# Reading a Charged Strand: Designing a Binder for a Thioesterase Family Protein

The target is a thioesterase family protein from Pseudomonas. The site poses a mixed chemical problem. One target strand offers greasy residues (Ile62, Leu65, Leu67, Leu69) interleaved with charged ones (Arg64, Glu66, Asp68). Beside it lies a helix with Ala35, Glu39 and Tyr47, and a loop brings in Arg121. A binder must cover the greasy parts without stranding the charges.

Target: MSNDPALHDFAVRSSDKIRYADTDRQGHVNNAVFATFLETGRVEIIYDPHAPLAEPGSEFVIARLELDLRAELRWPGTVQIGTRVATLGKSSMTLEQALFQDGRCAALATTVIVQIDAQSRRSKPFGEEARRRLGALTTAADSFAVK

The starting binder is a 94-residue miniprotein. Its first strand, including Phe5 to Arg12, pairs with the target strand through backbone hydrogen bonds. Its second helix, including Phe75 to Arg93, lies against the target's helix and strand.

Starting binder: KKLKFHIRLRFRLDDDDDDALFRFRFKFYIGFLEKRLRSLFFDPDDISDVDVDFSGGYVTVTVRFSFDSNLHALFPRASEIVSVVASIVDEARQ

Computed backbone of the complex, before any changes:
């Protein structure tokens, strides 16, 4: 069996359309664009317009980002984006993400995000509602963030 | 106290890549990486280290940041930073 995750291993699933402008001469998506697809998945959790995660007066910052680019994405088509919460700390969360095209895992990512107070710029604990929502996105599947 | 941040990107190299030419171009472009990143939204002194490793059919780039005691909001700019670093692989494959 492959050690790669599958899209169904992720609690949050997003998609994005691959643009012709994002490709090189051979029709492969530029590596620089993979970050944009991963961001789509993160903001759908953090900036859900119906229930924003950030509390008034708070911001999110990325403290750590690791990205493993494993295979090409190609035009035309779509990319599927899996996002899950691997760990949830007092003021931080670790997200795991993967990019898929046609069932093939093209990238893995681990992102540590910290909530801060916008004025003091110090870390700020998640409120109860945010912890509840993030807890619901925590997966039982094997984590690739453990080191 | 300084806060530490890092971005680590690992890129699989295809069998068709010219490792010698790719490595030469990569080293050339990585020499300008700090200038390109420092032109973004940081204090130039916030970059503490850039490491490049070629092994196992991959190239791995690690950029480490060390900020003042207050966190800076890097969230909307993280993909820009990753994009700048990843573009070096794209350029080296030319």
């Amino acid at each position: 069996m492959s050690n790669d995750p599958a899209l169904h291993d992720f609690a949050v699933r997003s998609s994005d359309k691959i643009r012709y402008a994002d490709t090189d001469r051979q029709g492969h998506v530029n590596n620089a664009v993979f970050a944009t697809f991963l961001e789509t998945g993160r903001v759908e959790i953090i900036y859900d317009p119906h229930a924003p995660l950030a509390e008034p007066g708070s911001e999110f910052v990325i403290a750590r980002l690791e990205l493993d680019l494993r295979a090409e994405l190609r035009w035309p088509g779509t990319v599927q984006i899996g996002t899950r919460v691997a760990t949830l700390g007092k003021s931080s969360m670790t997200l795991e993400q993967a990019l898929f095209q046609d069932g093939r895992c093209a990238a893995l990512a681990t992102t540590v995000i910290v909530q801060i107070d916008a004025q003091s710029r110090r870390s700020k604990p998640f409120g109860e509602e945010a912890r509840r929502r993030l807890g619901a996105l925590t997966t039982a599947a094997d984590s690739f963030a453990v080191k | 106290k300084k806060l530490k941040f890092h971005i680590r990107l690992r890129f699989r190299l295809d069998d068709d890549d010219d490792d010698a030419l790719f490595r030469f171009r990569f080293k050339f472009y990585i020499g300008f990486l700090e200038k390109r990143l420092r032109s973004l939204f940081f204090d130039p002194d916030d970059i503490s280290d850039v490491d490049v490793d070629f092994s196992g059919g991959y190239v791995t780039v690690t950029v480490r940041f060390s900020f003042d005691s207050n966190l800076h909001a890097l969230f909307p700019r993280a993909s820009e930073i990753v994009s700048v670093v990843a573009s070096i692989v794209d350029e080296a494959r030319q």

The structures and the binding effects described here are all computed inferences, not measurements.

## Trial 1: R8V and Q94Y

Q: Binder Arg8 sits mid-strand, forming a salt bridge with target Glu66 but lying near the like-charged target Arg64. Binder Gln94, at the chain's end, has no firm contact. What happens when they become Val and Tyr?

A: The pair is predicted to destabilize the complex, so the starting design remains the current lead. Val8 keeps the backbone pairing with target Leu65 and Leu67 but loses the salt bridge, and Tyr94 finds no steady contact. A nonpolar side chain probably suits this charged stretch poorly, though Q94Y could share the blame.

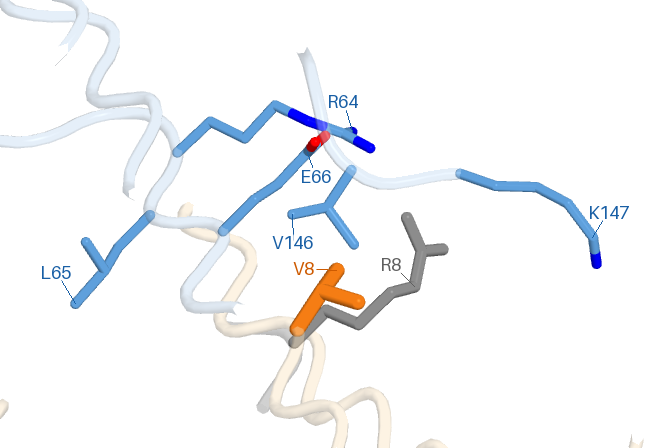
Close-up of R8V, with the old side chain gray, the new one orange and target residues, including Arg64, Leu65 and Glu66, blue. In every panel, a dashed line is a polar contact in that particular model; some don't hold up in repeat predictions, and the text doesn't count them.

## Trial 2: A86Y and Q94Y

Q: Binder Ala86 is a small helix residue resting on target Asn31. Does a large aromatic ring serve better there, with Q94Y alongside?

A: By the score, this version is inferior to the current lead, which stays. Tyr86 reaches both Asn31 and Leu69 of the target, yet binder Phe75 loses contact with target Tyr47 and Phe60. More contact at one position does not guarantee a better predicted complex. Q94Y is present again, so neither mutation can be blamed alone.

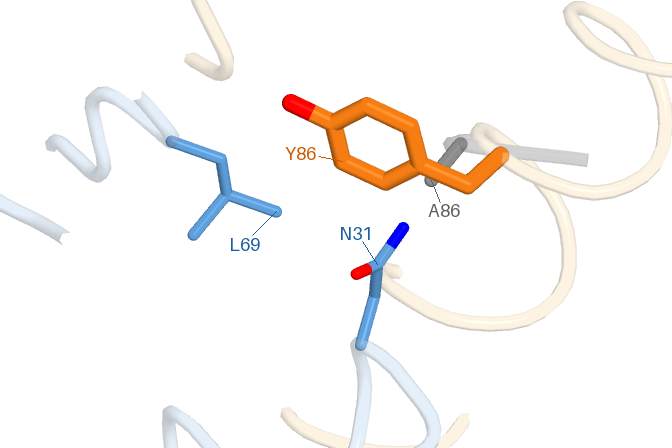
Close-up of A86Y, with the old binder laid onto the new pose and target Asn31 and Leu69 drawn.

## Trial 3: K4E and Q94M

Q: Binder Lys4 lies near target Ala63 without gripping it. What does reversing its charge do, while Gln94 becomes Met?

A: Predicted binding is essentially unchanged, and the current lead is kept. Glu4 is as loosely placed as Lys4, and Met94 touches nothing steadily. With so little contact at either site, a small effect is unsurprising.

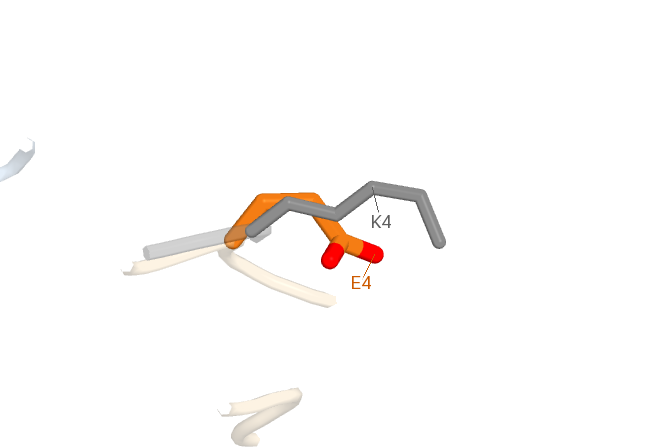
Close-up of K4E, where no target residue is close enough to be drawn.

## Trial 4: H6F and I7F

Q: Binder His6 hydrogen-bonds to target Arg64, while its neighbor Ile7 only skims target Leu65. Can two Phe residues replace them?

A: The modelled interaction gets neither clearly stronger nor weaker, so the lead does not change. Phe6 gives up the side-chain hydrogen bond but lies against target Arg64 and Glu66; Phe7 gains contact with target Ile62 and Leu65. Those gains may be offset by contacts lost elsewhere, including Phe75 with target Phe60 and Val61.

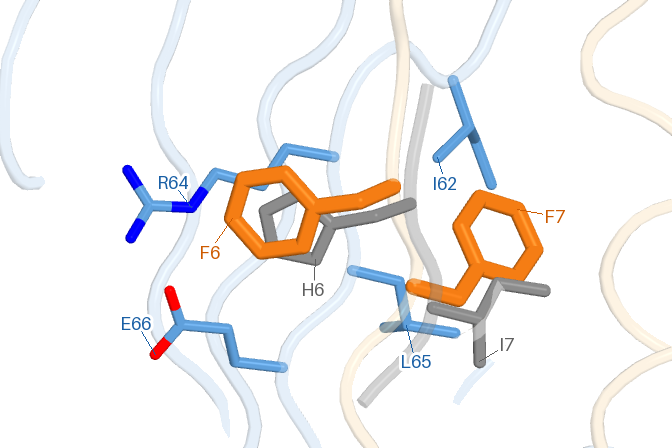
Close-up of H6F and I7F, with target Ile62, Arg64, Leu65 and Glu66 drawn.

## Trial 5: Y58H and L71K

Q: Binder Leu71, in a loop, covers target Val61 and Ile116. Binder Tyr58 lies at the fringe near target Asp68. What follows from making them Lys and His?

A: Little changes in the prediction, and the current lead holds. Neither new residue keeps a steady target contact. The lost greasy contact of Leu71 might be expected to hurt, but the contacts do not explain why the pair comes out level.

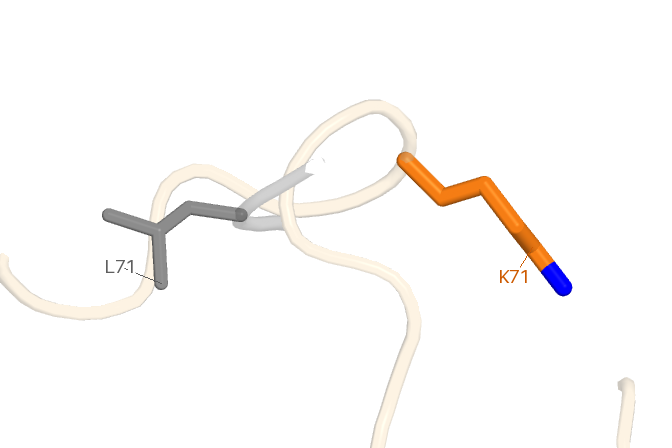
Close-up of L71K, with the old binder laid onto the new pose and no target residue close enough to be drawn.

## Trial 6: L9I and S83K

Q: Binder Leu9 rests on target Leu67, and the side chain of binder Ser83 hydrogen-bonds to the backbone of target Ala32. How does the complex respond to Ile9 and Lys83?

A: It is predicted to bind about as well as before, which leaves the lead in place. Ile9 still covers Leu67, as expected from one greasy side chain replacing another of equal size. Lys83 loses the hydrogen bond and hovers near target Ala32, Ala35, Thr36 and Glu39. The prediction therefore gives no sign that this bond is indispensable.

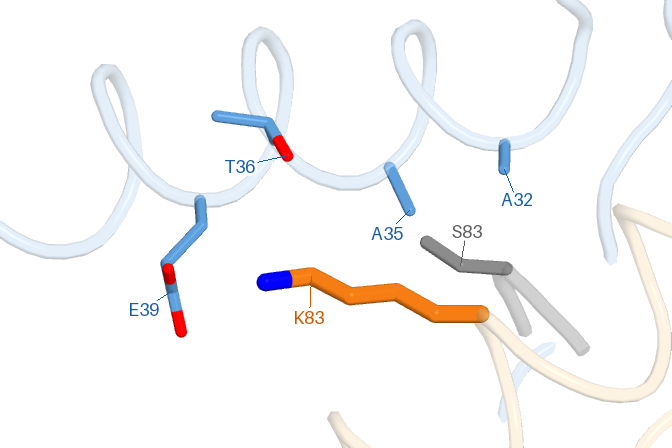
Close-up of S83K, with target Ala32, Ala35, Thr36 and Glu39 drawn.

## Trial 7: F5P and A73S

Q: Binder Phe5 covers target Ile62 and Ala63 from the first strand; binder Ala73 has no steady contact. What if they become Pro and Ser?

A: No real difference is predicted, and the current lead survives. Pro5 retains Ala63 but loses Ile62, while Ser73 remains without a steady contact. The smaller side chain plausibly accounts for the reduced coverage, yet nothing in the contacts shows what compensates for it.

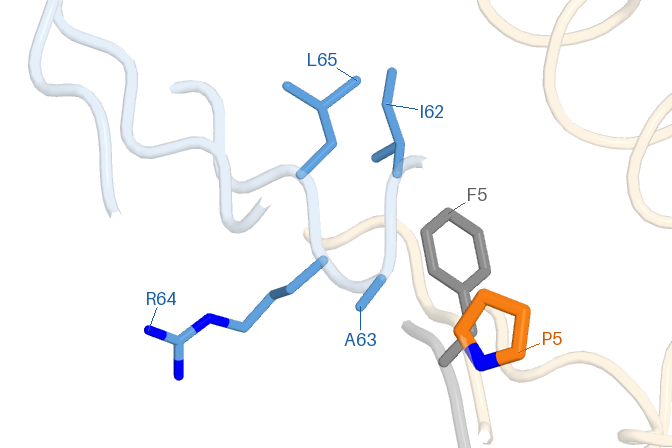
Close-up of F5P, with target Ile62, Ala63, Arg64 and Leu65 drawn.

## Trial 8: R8M and S79R

Q: Binder Ser79 hydrogen-bonds to target Glu39. Arg79 could offer that acid a positive charge, while Arg8 becomes the uncharged Met. Is the exchange worthwhile?

A: It is predicted to bind worse, so the lead is retained. Arg79 does form a salt bridge with Glu39, but Met8 loses the one to target Glu66 and also the backbone pairing with target Leu67. As with Val8, a greasy side chain seems ill-suited here, although S79R prevents a clean verdict.

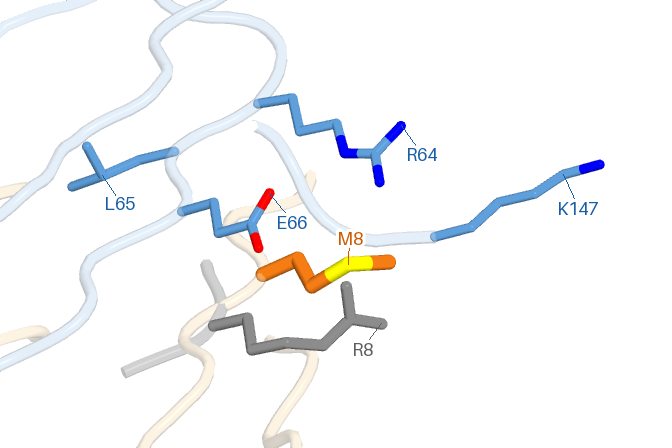
Close-up of R8M, with target Arg64, Leu65, Glu66 and Lys147 drawn.

## Trial 9: H6E and L9I

Q: Binder His6 faces target Arg64. What does a negative charge do there, combined with Ile in place of Leu9?

A: This pair is predicted to stabilize the complex and becomes the current lead. Glu6 forms a salt bridge with Arg64, and its backbone pairs with target Ala63 and Leu65. Ile9 covers target Leu67 and Leu69. Opposite charges offer a likely reason, but the two mutations' shares remain unknown.

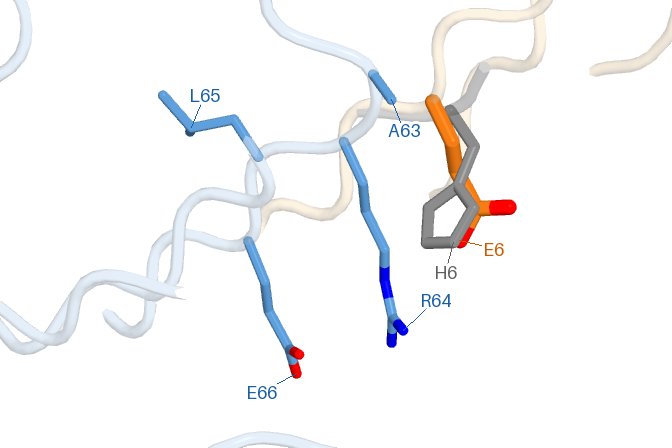
Close-up of H6E, with target Ala63, Arg64, Leu65 and Glu66 drawn.

## Trial 10: E6Q and R8Y

Q: Starting from the lead with Glu6 and Ile9, what happens if Glu6 becomes the neutral Gln and Arg8 the aromatic Tyr?

A: The modelled interaction gets much weaker, and the lead stands. Gln6 loses both the salt bridge and its steady backbone pairing. Tyr8 keeps its backbone pairing and lies against target Arg64 and Glu66. Losing the charge at position 6 may contribute, but the bulky ring at position 8 is an equally open suspect.

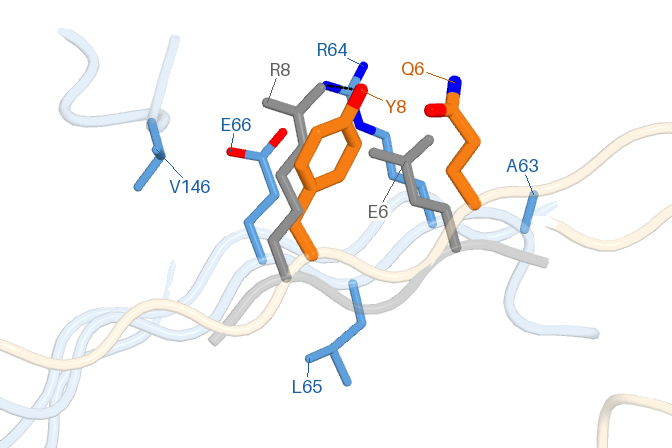
Close-up of R8Y and E6Q, with target Ala63, Arg64, Leu65, Glu66 and Val146 drawn.

## Trial 11: H72Q and R93E

Q: Binder His72 touches target Glu59 and hydrogen-bonds to target Arg121. Binder Arg93 is only loosely near target Asn31 and Leu69. Do Gln72 and Glu93 improve matters?

A: They are expected to hurt, and the current lead is unchanged. Gln72 hydrogen-bonds to Glu59 but gives up Arg121, while Glu93 has no steady contact. The lost Arg121 contact is a possible reason, not one that this pair isolates.

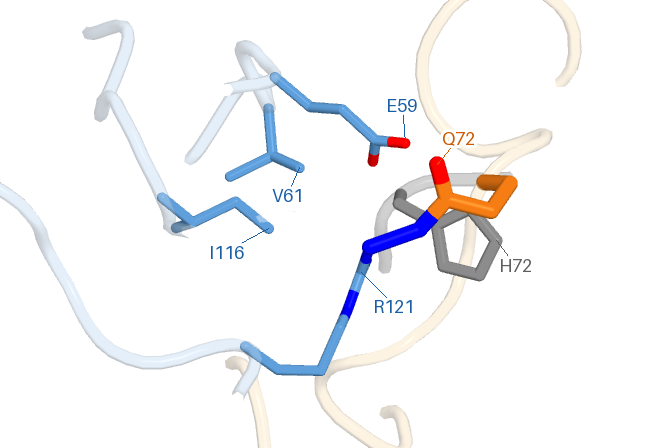
Close-up of H72Q, with target Glu59, Val61, Ile116 and Arg121 drawn.

## Trial 12: R8K and S69A

Q: Lys8 would preserve the positive charge of Arg8. Binder Ser69 makes a hydrogen bond to target Arg121 through its backbone. Does changing both matter?

A: Hardly, according to the prediction, and the lead remains. Lys8 reproduces the contacts of Arg8, including the backbone pairing and the touch on target Glu66. That fits a like-for-like charge. Ala69 holds Arg121 only loosely, without an evident penalty.

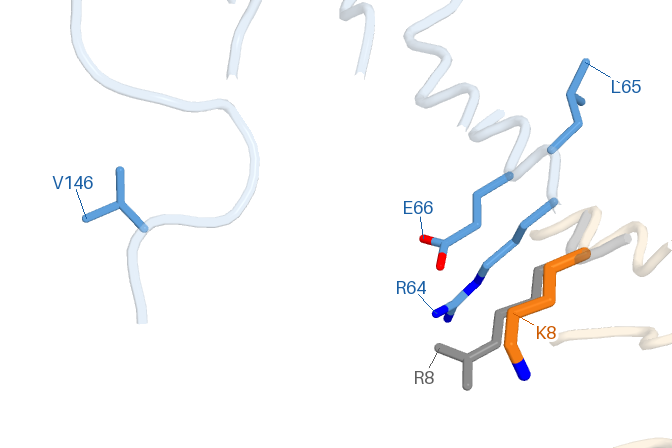
Close-up of R8K, with target Arg64, Leu65, Glu66 and Val146 drawn.

## Trial 13: E6S and R8S

Q: Two small, polar Ser residues would remove both the negative charge at binder position 6 and the positive charge at position 8. Can the strand manage without them?

A: It scores about level with the current lead, which is kept. Both Ser residues preserve the backbone pairing, though Glu6's salt bridge with target Arg64 disappears. Small polar side chains thus appear tolerable here, and neither charge looks strictly necessary.

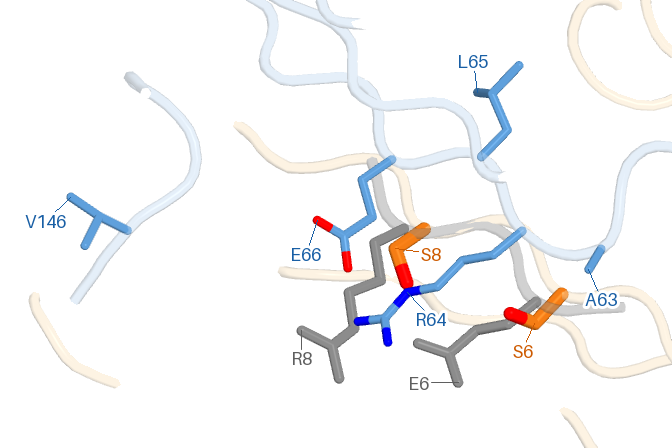
Close-up of R8S and E6S, with target Ala63, Arg64, Leu65, Glu66 and Val146 drawn.

## Trial 14: R8Y and L71K

Q: This time Glu6 stays, while Arg8 becomes Tyr and Leu71, which covers target Val61, becomes Lys. Where does that leave the complex?

A: It is predicted to be far less stable, so the lead does not move. Tyr8 gains a hydrogen bond to target Arg64 but loses backbone pairing with target Leu67, and neighboring Ile9 drops its contacts with Leu67 and Leu69. A bulky ring probably fits poorly at position 8. L71K came out level in its earlier pairing, which shifts suspicion toward R8Y without proving it.

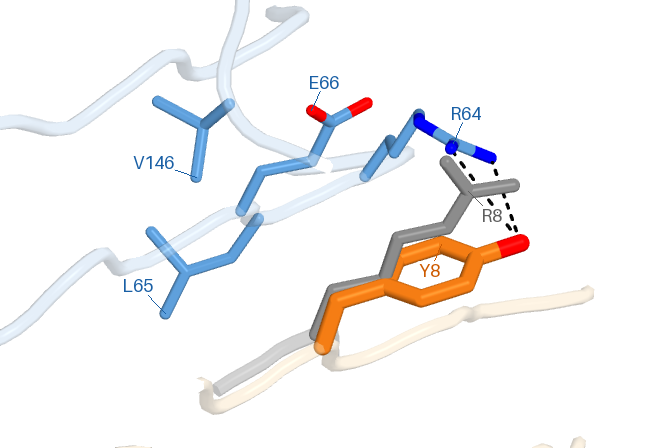
Close-up of R8Y, with target Arg64, Leu65, Glu66 and Val146 drawn.

## Trial 15: F5L and A78V

Q: Binder Phe5 covers target Ile62, Ala63 and Arg64, and Ala78 on the helix meets Ile62 too. What do Leu5 and Val78 do?

A: The new version is superior by the score and takes over as the current lead. Leu5 keeps Ile62 and Ala63 while leaving Arg64, and Val78 still meets Ile62. Greasy side chains suit this greasy patch, a plausible but partial reason. Binder Asn70 also gains a hydrogen bond to target Arg121, and the two mutations cannot be separated.

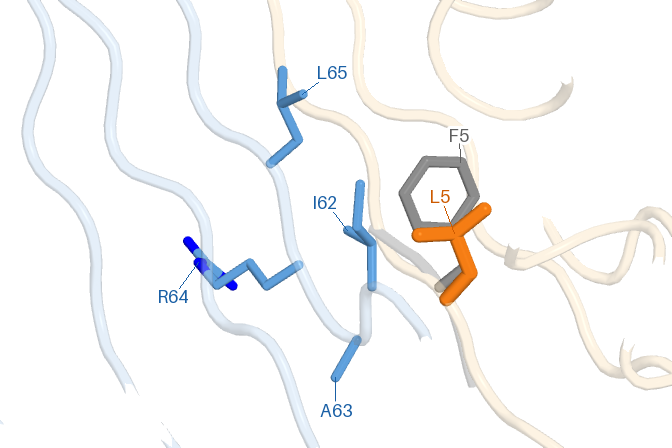
Close-up of F5L, with target Ile62, Ala63, Arg64 and Leu65 drawn.

## Trial 16: L3Y and V82T

Q: With Leu5 and Val78 in place, binder Leu3 touches target Ile116 and Arg121, and Val82 covers target Ala35 and Leu65. Can Tyr3 and Thr82 do better?

A: Together they are predicted to bind better, and they join the current lead. The direct contacts do not explain it: Tyr3 has no steady one, and Thr82 keeps only Ala35. Elsewhere, binder Asn70 hydrogen-bonds to the backbone of target Arg121, Leu71 reaches that same Arg, and Val89 meets target Asn31.

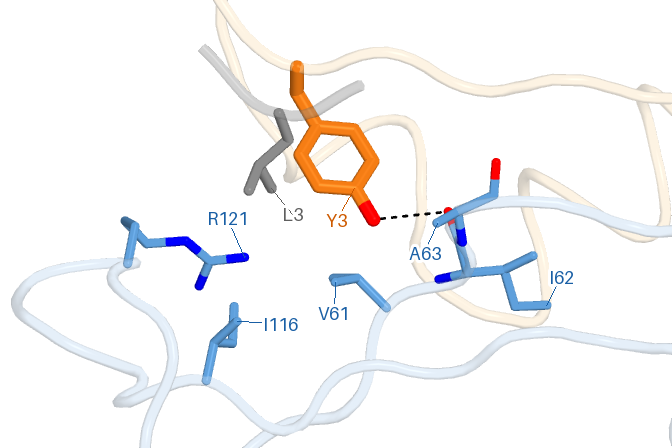
Close-up of L3Y, with target Val61, Ile62, Ala63, Ile116 and Arg121 drawn.

## Trial 17: P76H and A86V

Q: Binder Pro76 lies near target Glu39, and Ala86 near target Asn31 and Ala32. What do His76 and Val86 bring?

A: They bring no clear predicted change, so the lead keeps Pro76 and Ala86. His76 hydrogen-bonds to Glu39 through its backbone, and the larger Val86 rests on Asn31 and Ala32. Binder Val89, however, loses Asn31 and Leu69, which may cancel the gain.

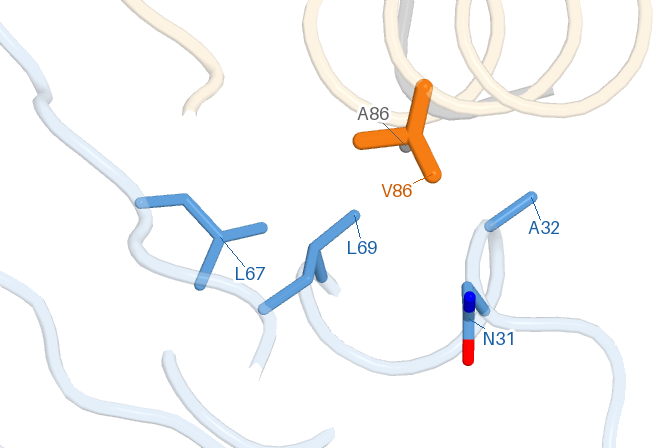
Close-up of A86V, with target Asn31, Ala32, Leu67 and Leu69 drawn.

## The resulting design

The overall best is the lead from Trial 16, carrying L3Y, F5L, H6E, L9I, A78V and V82T. It is predicted to bind far better than the starting design.

Final binder: KKYKLEIRIRFRLDDDDDDALFRFRFKFYIGFLEKRLRSLFFDPDDISDVDVDFSGGYVTVTVRFSFDSNLHALFPRVSEITSVVASIVDEARQ

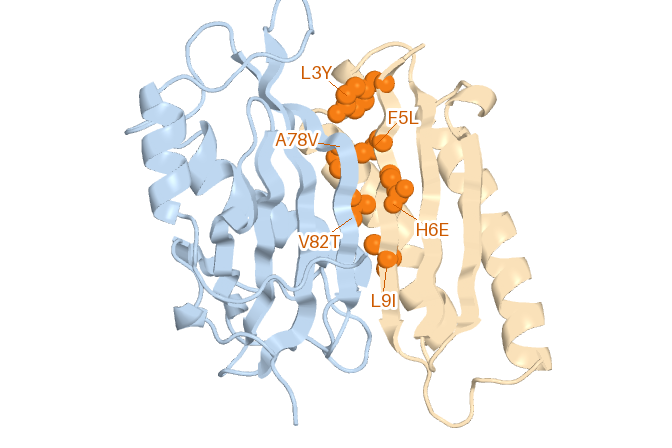
The whole final complex, with the target pale blue, the binder pale orange and side chains that differ from the start shown as orange spheres.

## What this target wants from a binder

The predictions favor a first strand that pairs its backbone with target residues 63 to 69. Greasy side chains at positions 5 and 9 suit Ile62, Leu67 and Leu69; Leu5 and Ile9 both appear in the best design. At position 6, Glu is a reasonable choice opposite Arg64, though Ser comes out level when paired with R8S.

Position 8 calls for restraint. Arg, Lys and Ser are tolerated, while every trial with Val, Met or Tyr fares worse, and Tyr much worse. Each had a partner mutation, but the pattern favors avoiding greasy or bulky aromatic side chains there.

On the helix, Phe75 spans a broad greasy area from Ile46 to Ile62, and Val78 adds to it. Ser79 and Asp90 provide polar contacts to Glu39 and Asn31. Ser83 bonds to the backbone of Ala32, yet Lys83 costs little in its one trial. Position 86 seems better kept small: Val changes little, and Tyr appears only in a worse pair.

In the loop, Asn70 and Leu71 meet Arg121, and keeping His72 is the cautious choice. Above all, a new contact is not automatically a gain: several weaker variants acquire one while losing others nearby.